# Nanobody recognition of a HicA family toxin

The target is a type II toxin-antitoxin system HicA family toxin from Bacteroidota.

Target sequence: MAVLDPKKAISNLLQKGFIKESSHHHYYEFWHDNKLVARTYSSHNGQELNDFLIASMAKQCGMPKKFFIEFAKCTKSKEDFINLLKEKGDI

Starting nanobody, numbered sequentially along the chain: QVQLVESGGGLVQAGGSLRLSCAASGRTDRIFAVGWFRQAQGKEREFVATIKWVSGRTYYTNSVKGRFTISRDDATNTVYLQMNSLKPEDTAIYYCAAVKFALIEDELRASEAGYWGQGTQVTVSS

Computed backbone of the complex, before any changes:
Amino acid sequence: MAVLDPKKAISNLLQKGFIKESSHHHYYEFWHDNKLVARTYSSHNGQELNDFLIASMAKQCGMPKKFFIEFAKCTKSKEDFINLLKEKGDI
Amino acid sequence: QVQLVESGGGLVQAGGSLRLSCAASGRTDRIFAVGWFRQAQGKEREFVATIKWVSGRTYYTNSVKGRFTISRDDATNTVYLQMNSLKPEDTAIYYCAAVKFALIEDELRASEAGYWGQGTQVTVSS
């Protein structure tokens, strides 16, 4: 079972180009070529990211769970994610 | 946040055509895909077709390939389902659905829909 520190995981998403949605406190968005291509919800203020929450966030981002964990731990790059989106036909 | 309104349903003879419309309003810049589902009497709602919002990539259930075409008009935020060569087994209530998160796979599952329209009846007579 995987567990992630929520503050570190969110910080890593932001460093890779996710942005916090200005009108909704807990949504994080990934934009590519001025188009919204991924979005996830996380309440980073109260809860350890357990295996269930990790799976939920990965699904919301359109990522396999393992990919999301590697992305949140910075062993997958922003470019890796863009390539995933292209392979899936999202962009 | 997003409202979906279907139109274009009706009664048509087998072999005929109908075009369904799904007009999206509200926070449409937060839609990742739109799909059509249908529910025949006594059956579970089943997937028909999906169009991805950014790329325009389409995907169809096998029973409608070559007969149905999903498309989008960006200017009006309206998604269409052109249904040709209709068969009596296409008779169903057709629902438009939108997803508020990226899809992992090409097929939209009903559990992934964040928004639903009220449906429009399509009846194909023999």

All structures and outcomes described here are computed predictions about the binding interface, not measurements.

Round 1. Mutating the binder's arginine 57 to glutamate (CDR2) and phenylalanine 101 to tryptophan (CDR3) is predicted to be severely damaging. Arg57 originally hydrogen-bonds to the backbone of target Lys88 and touches Gly89, while Phe101 rests against target Tyr27, Arg39, Thr40 and Gln60. The variant cannot be placed reliably. Glutamate cannot donate that hydrogen bond, and tryptophan may be too large.

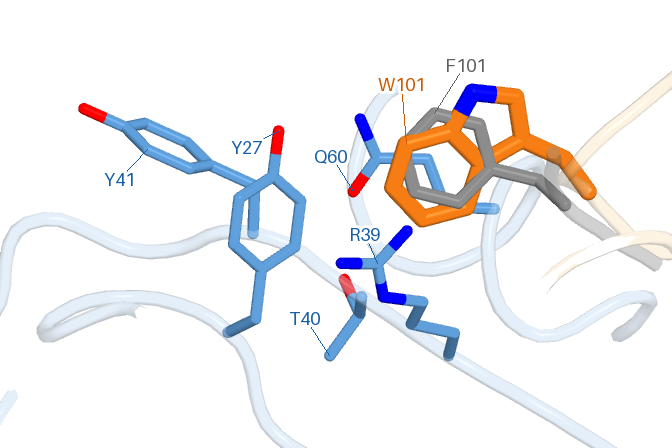
Phenylalanine 101 to tryptophan, overlaid on the earlier pose near target Tyr27, Arg39 and Gln60, with the old side chain gray, the new one orange and target residues blue. Only one of the repeated predictions is pictured each time, with dashes for its possible hydrogen bonds; a bond that most other predictions lack is treated as absent in the text.

Round 2. Arginine 30 to alanine (CDR1) with valine 54 to leucine (CDR2) is predicted to be tolerated, with no clear gain. Alanine gives up the salt bridges to target Glu21 and Glu29, but also removes a positive charge beside Arg39. Leu54 keeps contact with target Lys35 and trades Ile91 for Val37. Binder Lys100 gains a hydrogen bond to target Tyr27, while binder Lys52 loses one to Lys88. These shifts may cancel, and the starting nanobody remains the best design so far.

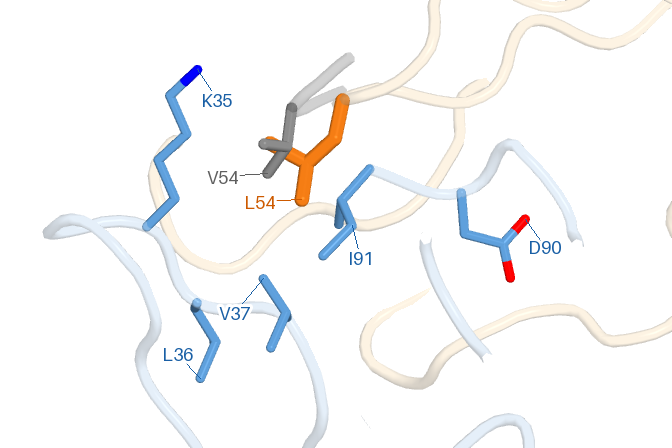
Valine 54 to leucine beside target Lys35, Val37 and Ile91.

Round 3. The calculation strongly disfavors lysine 100 to glycine with isoleucine 104 to tyrosine, both in CDR3. Lys100 only grazes target Arg39, whereas Ile104 lies against Lys59 and Gly62. No dependable pose emerges for the variant. Glycine may loosen the loop, or the tyrosine ring may not fit where isoleucine does.

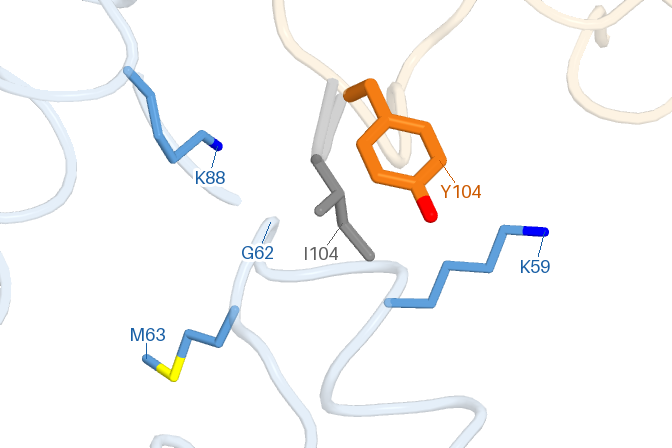
Isoleucine 104 to tyrosine, overlaid on the earlier pose near target Lys59 and Gly62.

Round 4. Phenylalanine 32 to aspartate (CDR1) and phenylalanine 101 to isoleucine are together expected to hurt badly. Phe32 covers the target strand from Leu36 to Arg39, and Phe101 also meets Arg39. Without these rings, the binder's position becomes uncertain. Neither replacement offers a broad, flat face, and aspartate brings charge to a largely nonpolar patch.

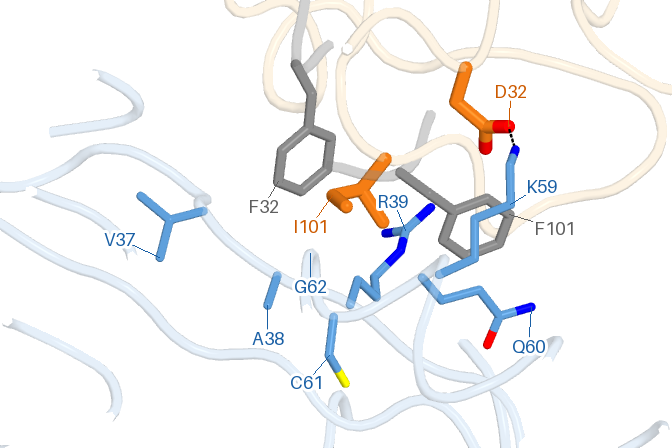
Phenylalanine 32 to aspartate and phenylalanine 101 to isoleucine, with target Val37, Arg39 and Gln60.

Round 5. Valine 54 to phenylalanine with alanine 102 to serine (CDR3) is predicted to be highly damaging. Val54 sits against target Lys35 and Ile91, and Ala102 forms a backbone-to-backbone hydrogen bond with Gln60. The variant has no trustworthy pose. Serine could in principle keep that bond, but either enlarged side chain might crowd a close approach.

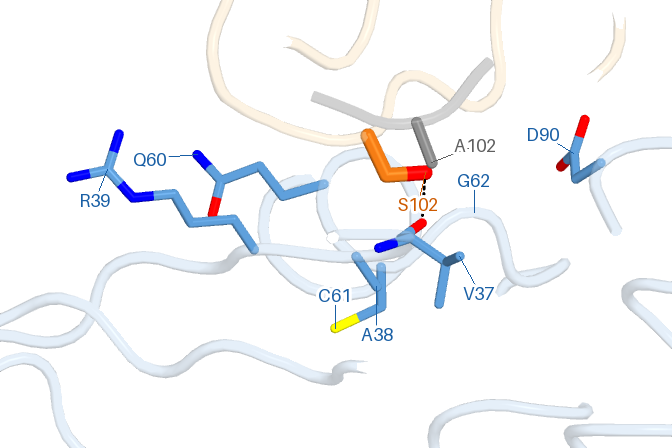
Alanine 102 to serine, shown with target Arg39, Gln60 and Cys61.

Round 6. Changing phenylalanine 32 to glutamate and valine 54 to isoleucine is heavily disfavored by the calculation. Both original residues contact the target's Lys35 to Arg39 strand, and the variant finds no convincing placement. Isoleucine adds only one carbon, so the likelier cause is a carboxylate replacing the ring over target Leu36 and Val37.

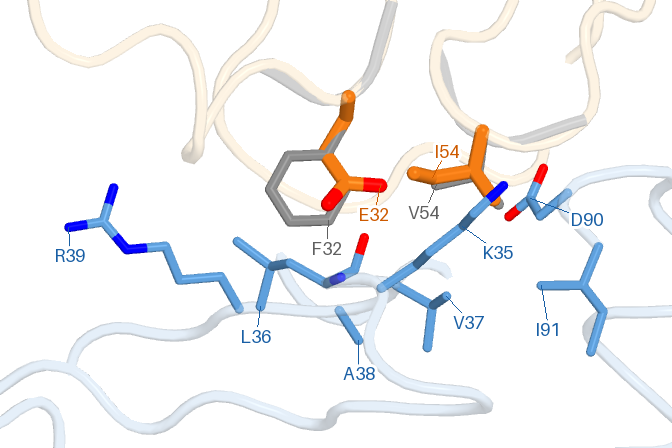
Phenylalanine 32 to glutamate and valine 54 to isoleucine, overlaid on the earlier pose along target Lys35 to Arg39.

Round 7. Arginine 57 to glycine with phenylalanine 101 to tyrosine is expected to hurt. Gly57 loses the contacts with target Lys88 and Gly89. Tyr101 stays against target Arg39 and Gln60 but no longer engages Tyr27 or Thr40, perhaps because its hydroxyl shifts the ring. Binder Arg27 also loses its salt bridge to target Glu21.

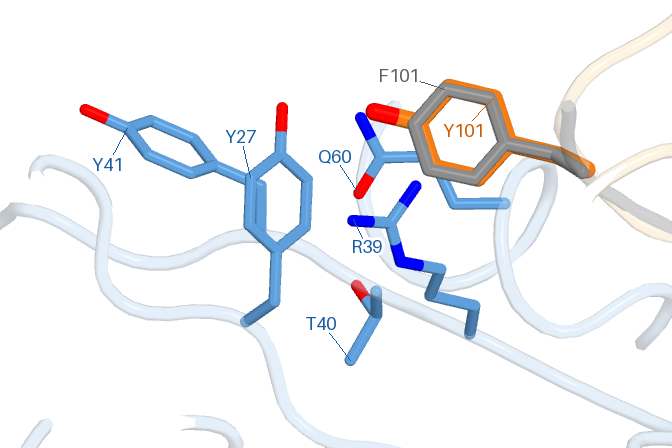
Phenylalanine 101 to tyrosine among target Tyr27, Arg39, Thr40 and Gln60.

Round 8. The calculation disfavors phenylalanine 32 to histidine with valine 54 to aspartate. The original side chains lay nonpolar surface against target Leu36, Val37 and Ile91, and the variant's pose is unresolved. Both replacements are more polar, and shielding them from water probably costs more than any new interaction returns.

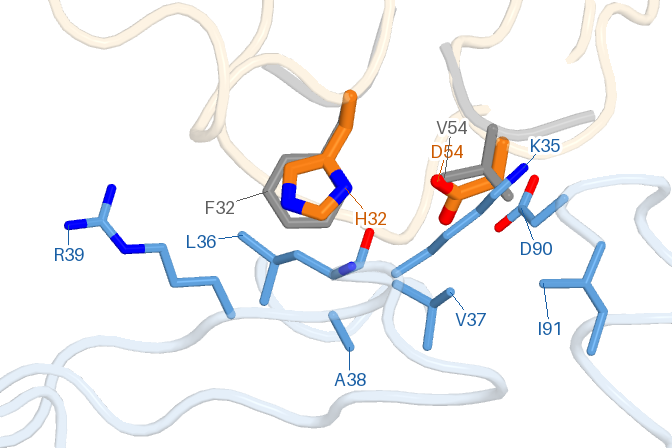
Phenylalanine 32 to histidine and valine 54 to aspartate, overlaid on the earlier pose near target Leu36, Val37 and Ile91.

Round 9. Arginine 30 to serine with serine 55 to glycine (CDR2) is predicted to do major damage. Arg30 pairs with target Glu21 and Glu29, while Ser55 hydrogen-bonds to the Gly89 backbone and touches Asp90 and Ile91. The variant cannot be docked with confidence. Because losing Arg30 is tolerated in round 2, suspicion falls more on the loss of Ser55.

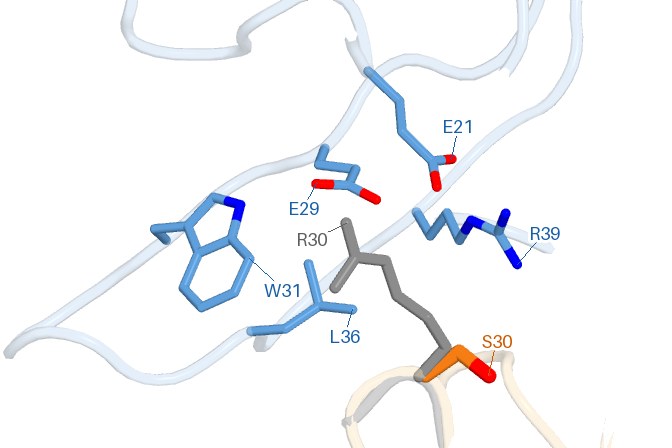
Arginine 30 to serine, overlaid on the earlier pose near target Glu21, Glu29 and Arg39.

Round 10. Phenylalanine 32 to lysine with valine 54 to leucine is expected to hurt greatly. No reliable arrangement replaces the original contacts with target Lys35 to Arg39 and Ile91. Leu54 is accommodated in round 2, which points to Lys32. It removes the ring and would bring a positive charge near target Arg39.

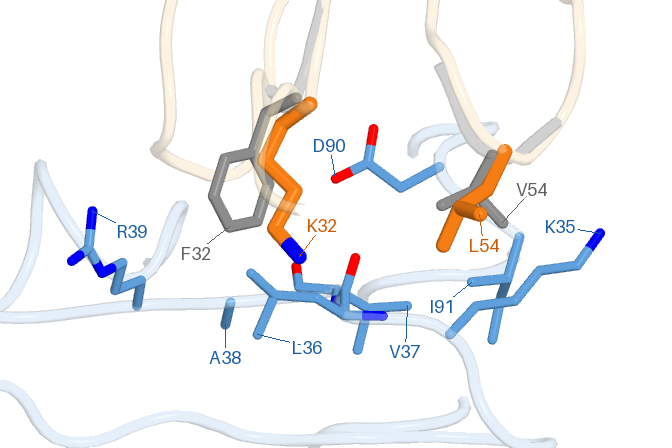
Phenylalanine 32 to lysine and valine 54 to leucine, overlaid on the earlier pose along target Lys35 to Arg39.

Round 11. Serine 55 to alanine and arginine 57 to proline are jointly predicted to be very damaging. The original residues hydrogen-bond to the backbone of target Gly89 and Lys88, respectively, and the variant's placement is uncertain. Neither new side chain can donate a hydrogen bond, and proline may also distort CDR2.

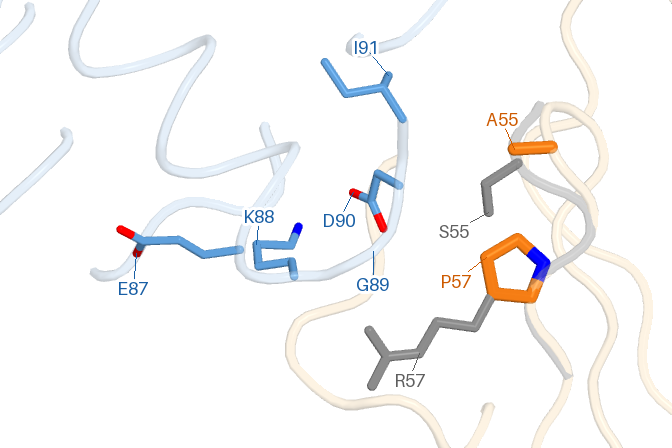
Serine 55 to alanine and arginine 57 to proline, overlaid on the earlier pose near target Lys88 to Ile91.

Round 12. Isoleucine 104 to leucine with glutamate 107 to tyrosine, both in CDR3, is expected to help. Residue 104 moves from target Lys59 and Gly62 to Met63 and Pro64, nonpolar loop residues that plausibly suit leucine. Residue 107 has no persistent target contact before or after, so any contribution is probably indirect. Although binder Arg27 loses its salt bridge to target Glu21, this variant becomes the best design so far.

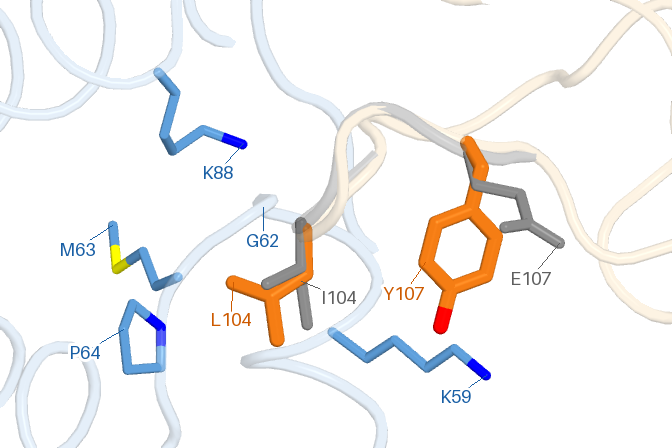
Isoleucine 104 to leucine and glutamate 107 to tyrosine, with target Lys59, Gly62, Met63 and Pro64.

Round 13. Two further CDR3 mutations, valine 99 to serine and aspartate 106 to proline, are favored by the calculation. Asp106 only brushes target Lys88, and neither new residue holds a target contact. Binder Arg30 now leans on target Arg39, while binder Val54 loses Ile91. The contacts do not explain the gain, though proline may steady the loop. Both mutations are carried forward.

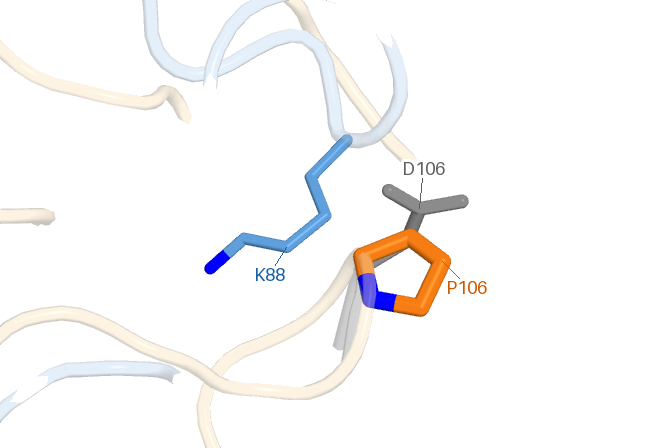
Aspartate 106 to proline, shown with target Lys88.

Round 14. Arginine 30 to glutamine with serine 55 to glutamate is strongly disfavored relative to the best design so far. The variant has no credible pose. Glutamine cannot form the salt bridges to target Glu21 and Glu29. Glutamate, perhaps more importantly, replaces the hydroxyl that bonds to target Gly89 with a negative charge beside Asp90.

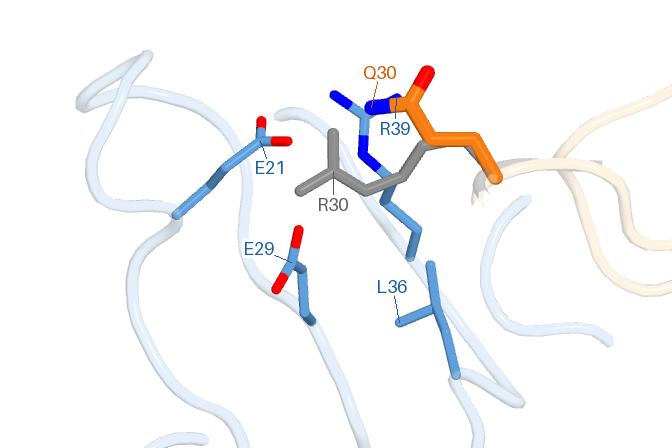
Arginine 30 to glutamine, overlaid on the earlier pose near target Glu21, Glu29 and Arg39.

Round 15. In CDR2, lysine 52 to glutamate with arginine 57 to leucine is expected to hurt severely. Lys52 forms a salt bridge with target Asp90 and a hydrogen bond to the Lys88 backbone, whereas Arg57 by now only skims Glu87 to Gly89. The variant cannot be positioned reliably, most plausibly because Glu52 turns attraction to Asp90 into repulsion.

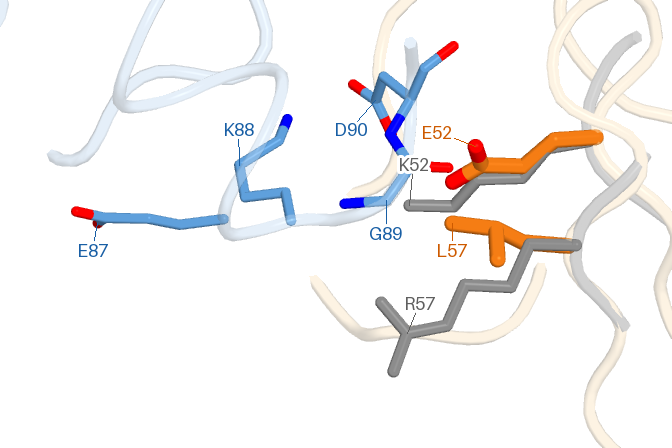
Lysine 52 to glutamate and arginine 57 to leucine, overlaid on the earlier pose near target Lys88 and Asp90.

Round 16. Leucine 103 to phenylalanine with glutamate 112 to aspartate, both in CDR3, is predicted to be advantageous. Residue 103 keeps its backbone hydrogen bond to target Lys88. Glu112 merely rests against Lys59 on a target helix, whereas the shorter Asp112 forms a salt bridge with it, a possible source of the gain. Binder Val54 regains target Ile91, although binder Lys52 loses its hydrogen bond to Lys88 and binder Arg109 approaches the like-charged Lys59. The pair joins the best design so far.

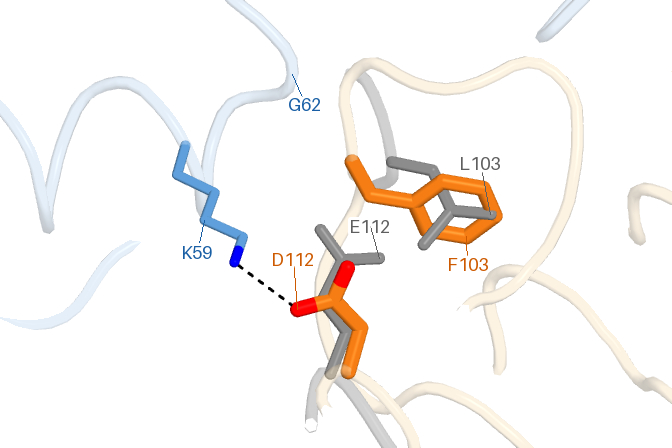
Leucine 103 to phenylalanine and glutamate 112 to aspartate, with target Lys59 and Gly62.

Round 17. The calculation sharply disfavors phenylalanine 32 to histidine with serine 55 to leucine. His32 makes only glancing contact with target Leu36, Val37 and Asp90, where phenylalanine covers Leu36 to Arg39. Leu55 still touches target Asp90 and Ile91 but lacks the hydrogen bond to Gly89. Binder Lys100 also nears the positive target Arg39. Lost packing and lost hydrogen bonding may both contribute.

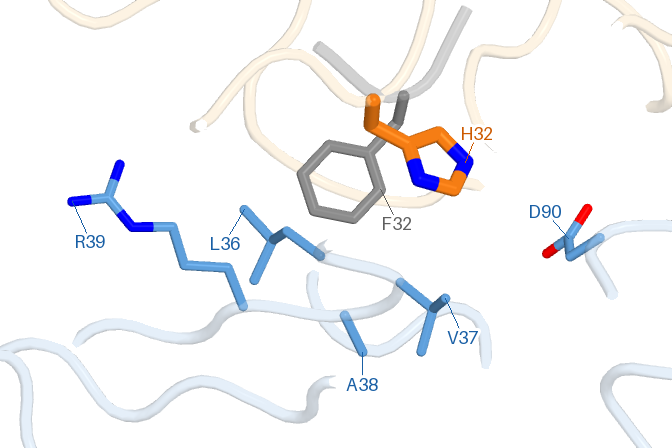
Phenylalanine 32 to histidine beside target Leu36 to Arg39 and Asp90.

Round 18. Arginine 57 to glutamate with phenylalanine 103 to glycine is predicted to be damaging. Glu57 settles against target Gly89, which arginine only grazes. Gly103 keeps the backbone hydrogen bond to target Lys88 and adds one to Lys59, while binder Leu104 gains contact with Lys59 and Gly62. These added contacts do not account for the decline. Glycine may make CDR3 too flexible, or glutamate may suit the acidic surroundings of target Glu87 and Asp90 poorly.

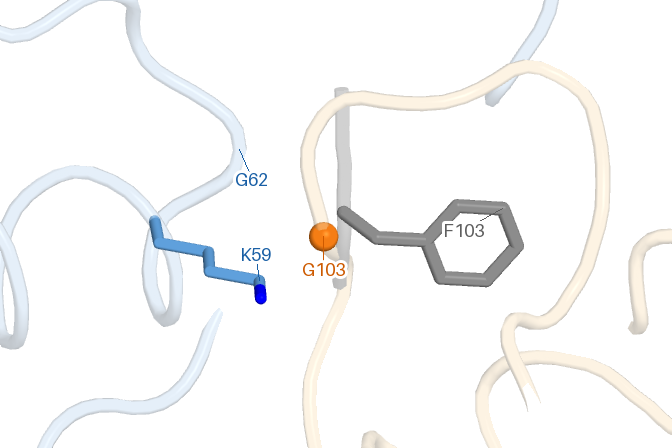
Phenylalanine 103 to glycine, shown with target Lys59 and Gly62.

Round 19. Phenylalanine 101 to tyrosine with leucine 104 to serine is expected to hurt. As in round 7, Tyr101 keeps target Arg39 and Gln60 but loses Tyr27. The small, polar Ser104 scarcely reaches target Met63 and Pro64, and binder Val54 loses target Ile91. Reduced nonpolar contact is the likely cost.

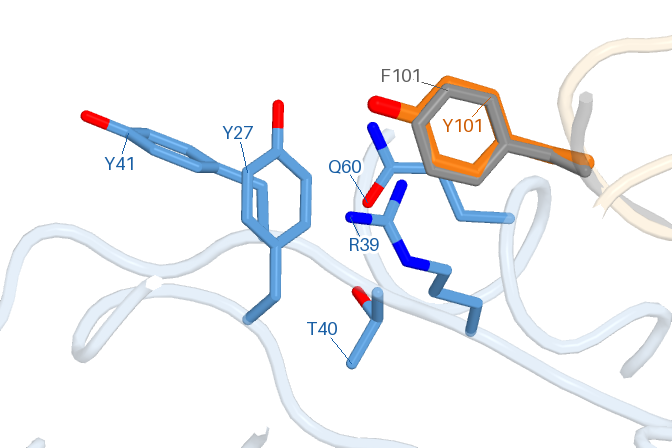
Phenylalanine 101 to tyrosine near target Tyr27, Arg39 and Gln60.

The best design overall comes from round 16. It is strongly favored over the start, and its interface is predicted with confidence. All its mutations lie in CDR3: Ser99, Phe103, Leu104, Pro106, Tyr107 and Asp112.

Final sequence: QVQLVESGGGLVQAGGSLRLSCAASGRTDRIFAVGWFRQAQGKEREFVATIKWVSGRTYYTNSVKGRFTISRDDATNTVYLQMNSLKPEDTAIYYCAASKFAFLEPYLRASDAGYWGQGTQVTVSS

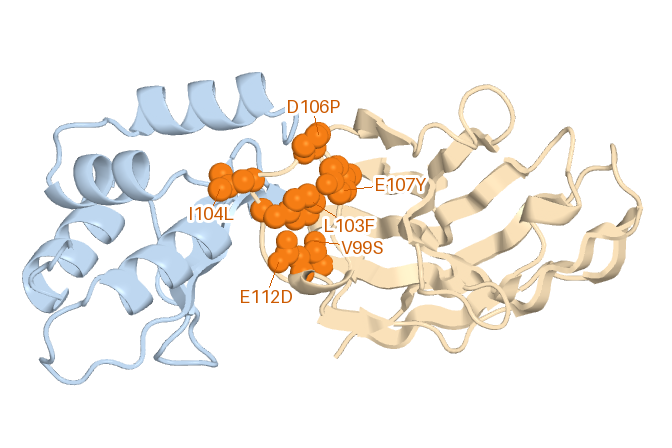
The final complex, with the target pale blue, the binder pale orange and side chains that differ from the start as orange spheres.

Because the mutations come in pairs, preferences at single positions are inferences. The predictions favor phenylalanine at binder position 32, over the target's Leu36 to Arg39 strand, and at 101, against Tyr27, Arg39 and Gln60. They also favor a modest aliphatic residue at 54 and leucine at 104, facing target Met63 and Pro64.

Around this packing, the favored polar contacts are binder Lys52 with target Asp90, Ser55 with the Gly89 backbone, and Asp112 with Lys59. The binder's backbone at Ala102 and Phe103 bonds to target Gln60 and Lys88. Binder Arg27 and Arg30 pair with target Glu21, and Arg30 also with Glu29, but these salt bridges appear less essential.

The predictions argue against charged or polar residues at binder position 32, replacing Phe101 or Ser55, and negative charge facing target Asp90. Variants that put glycine into CDR2 or CDR3 are also consistently disfavored.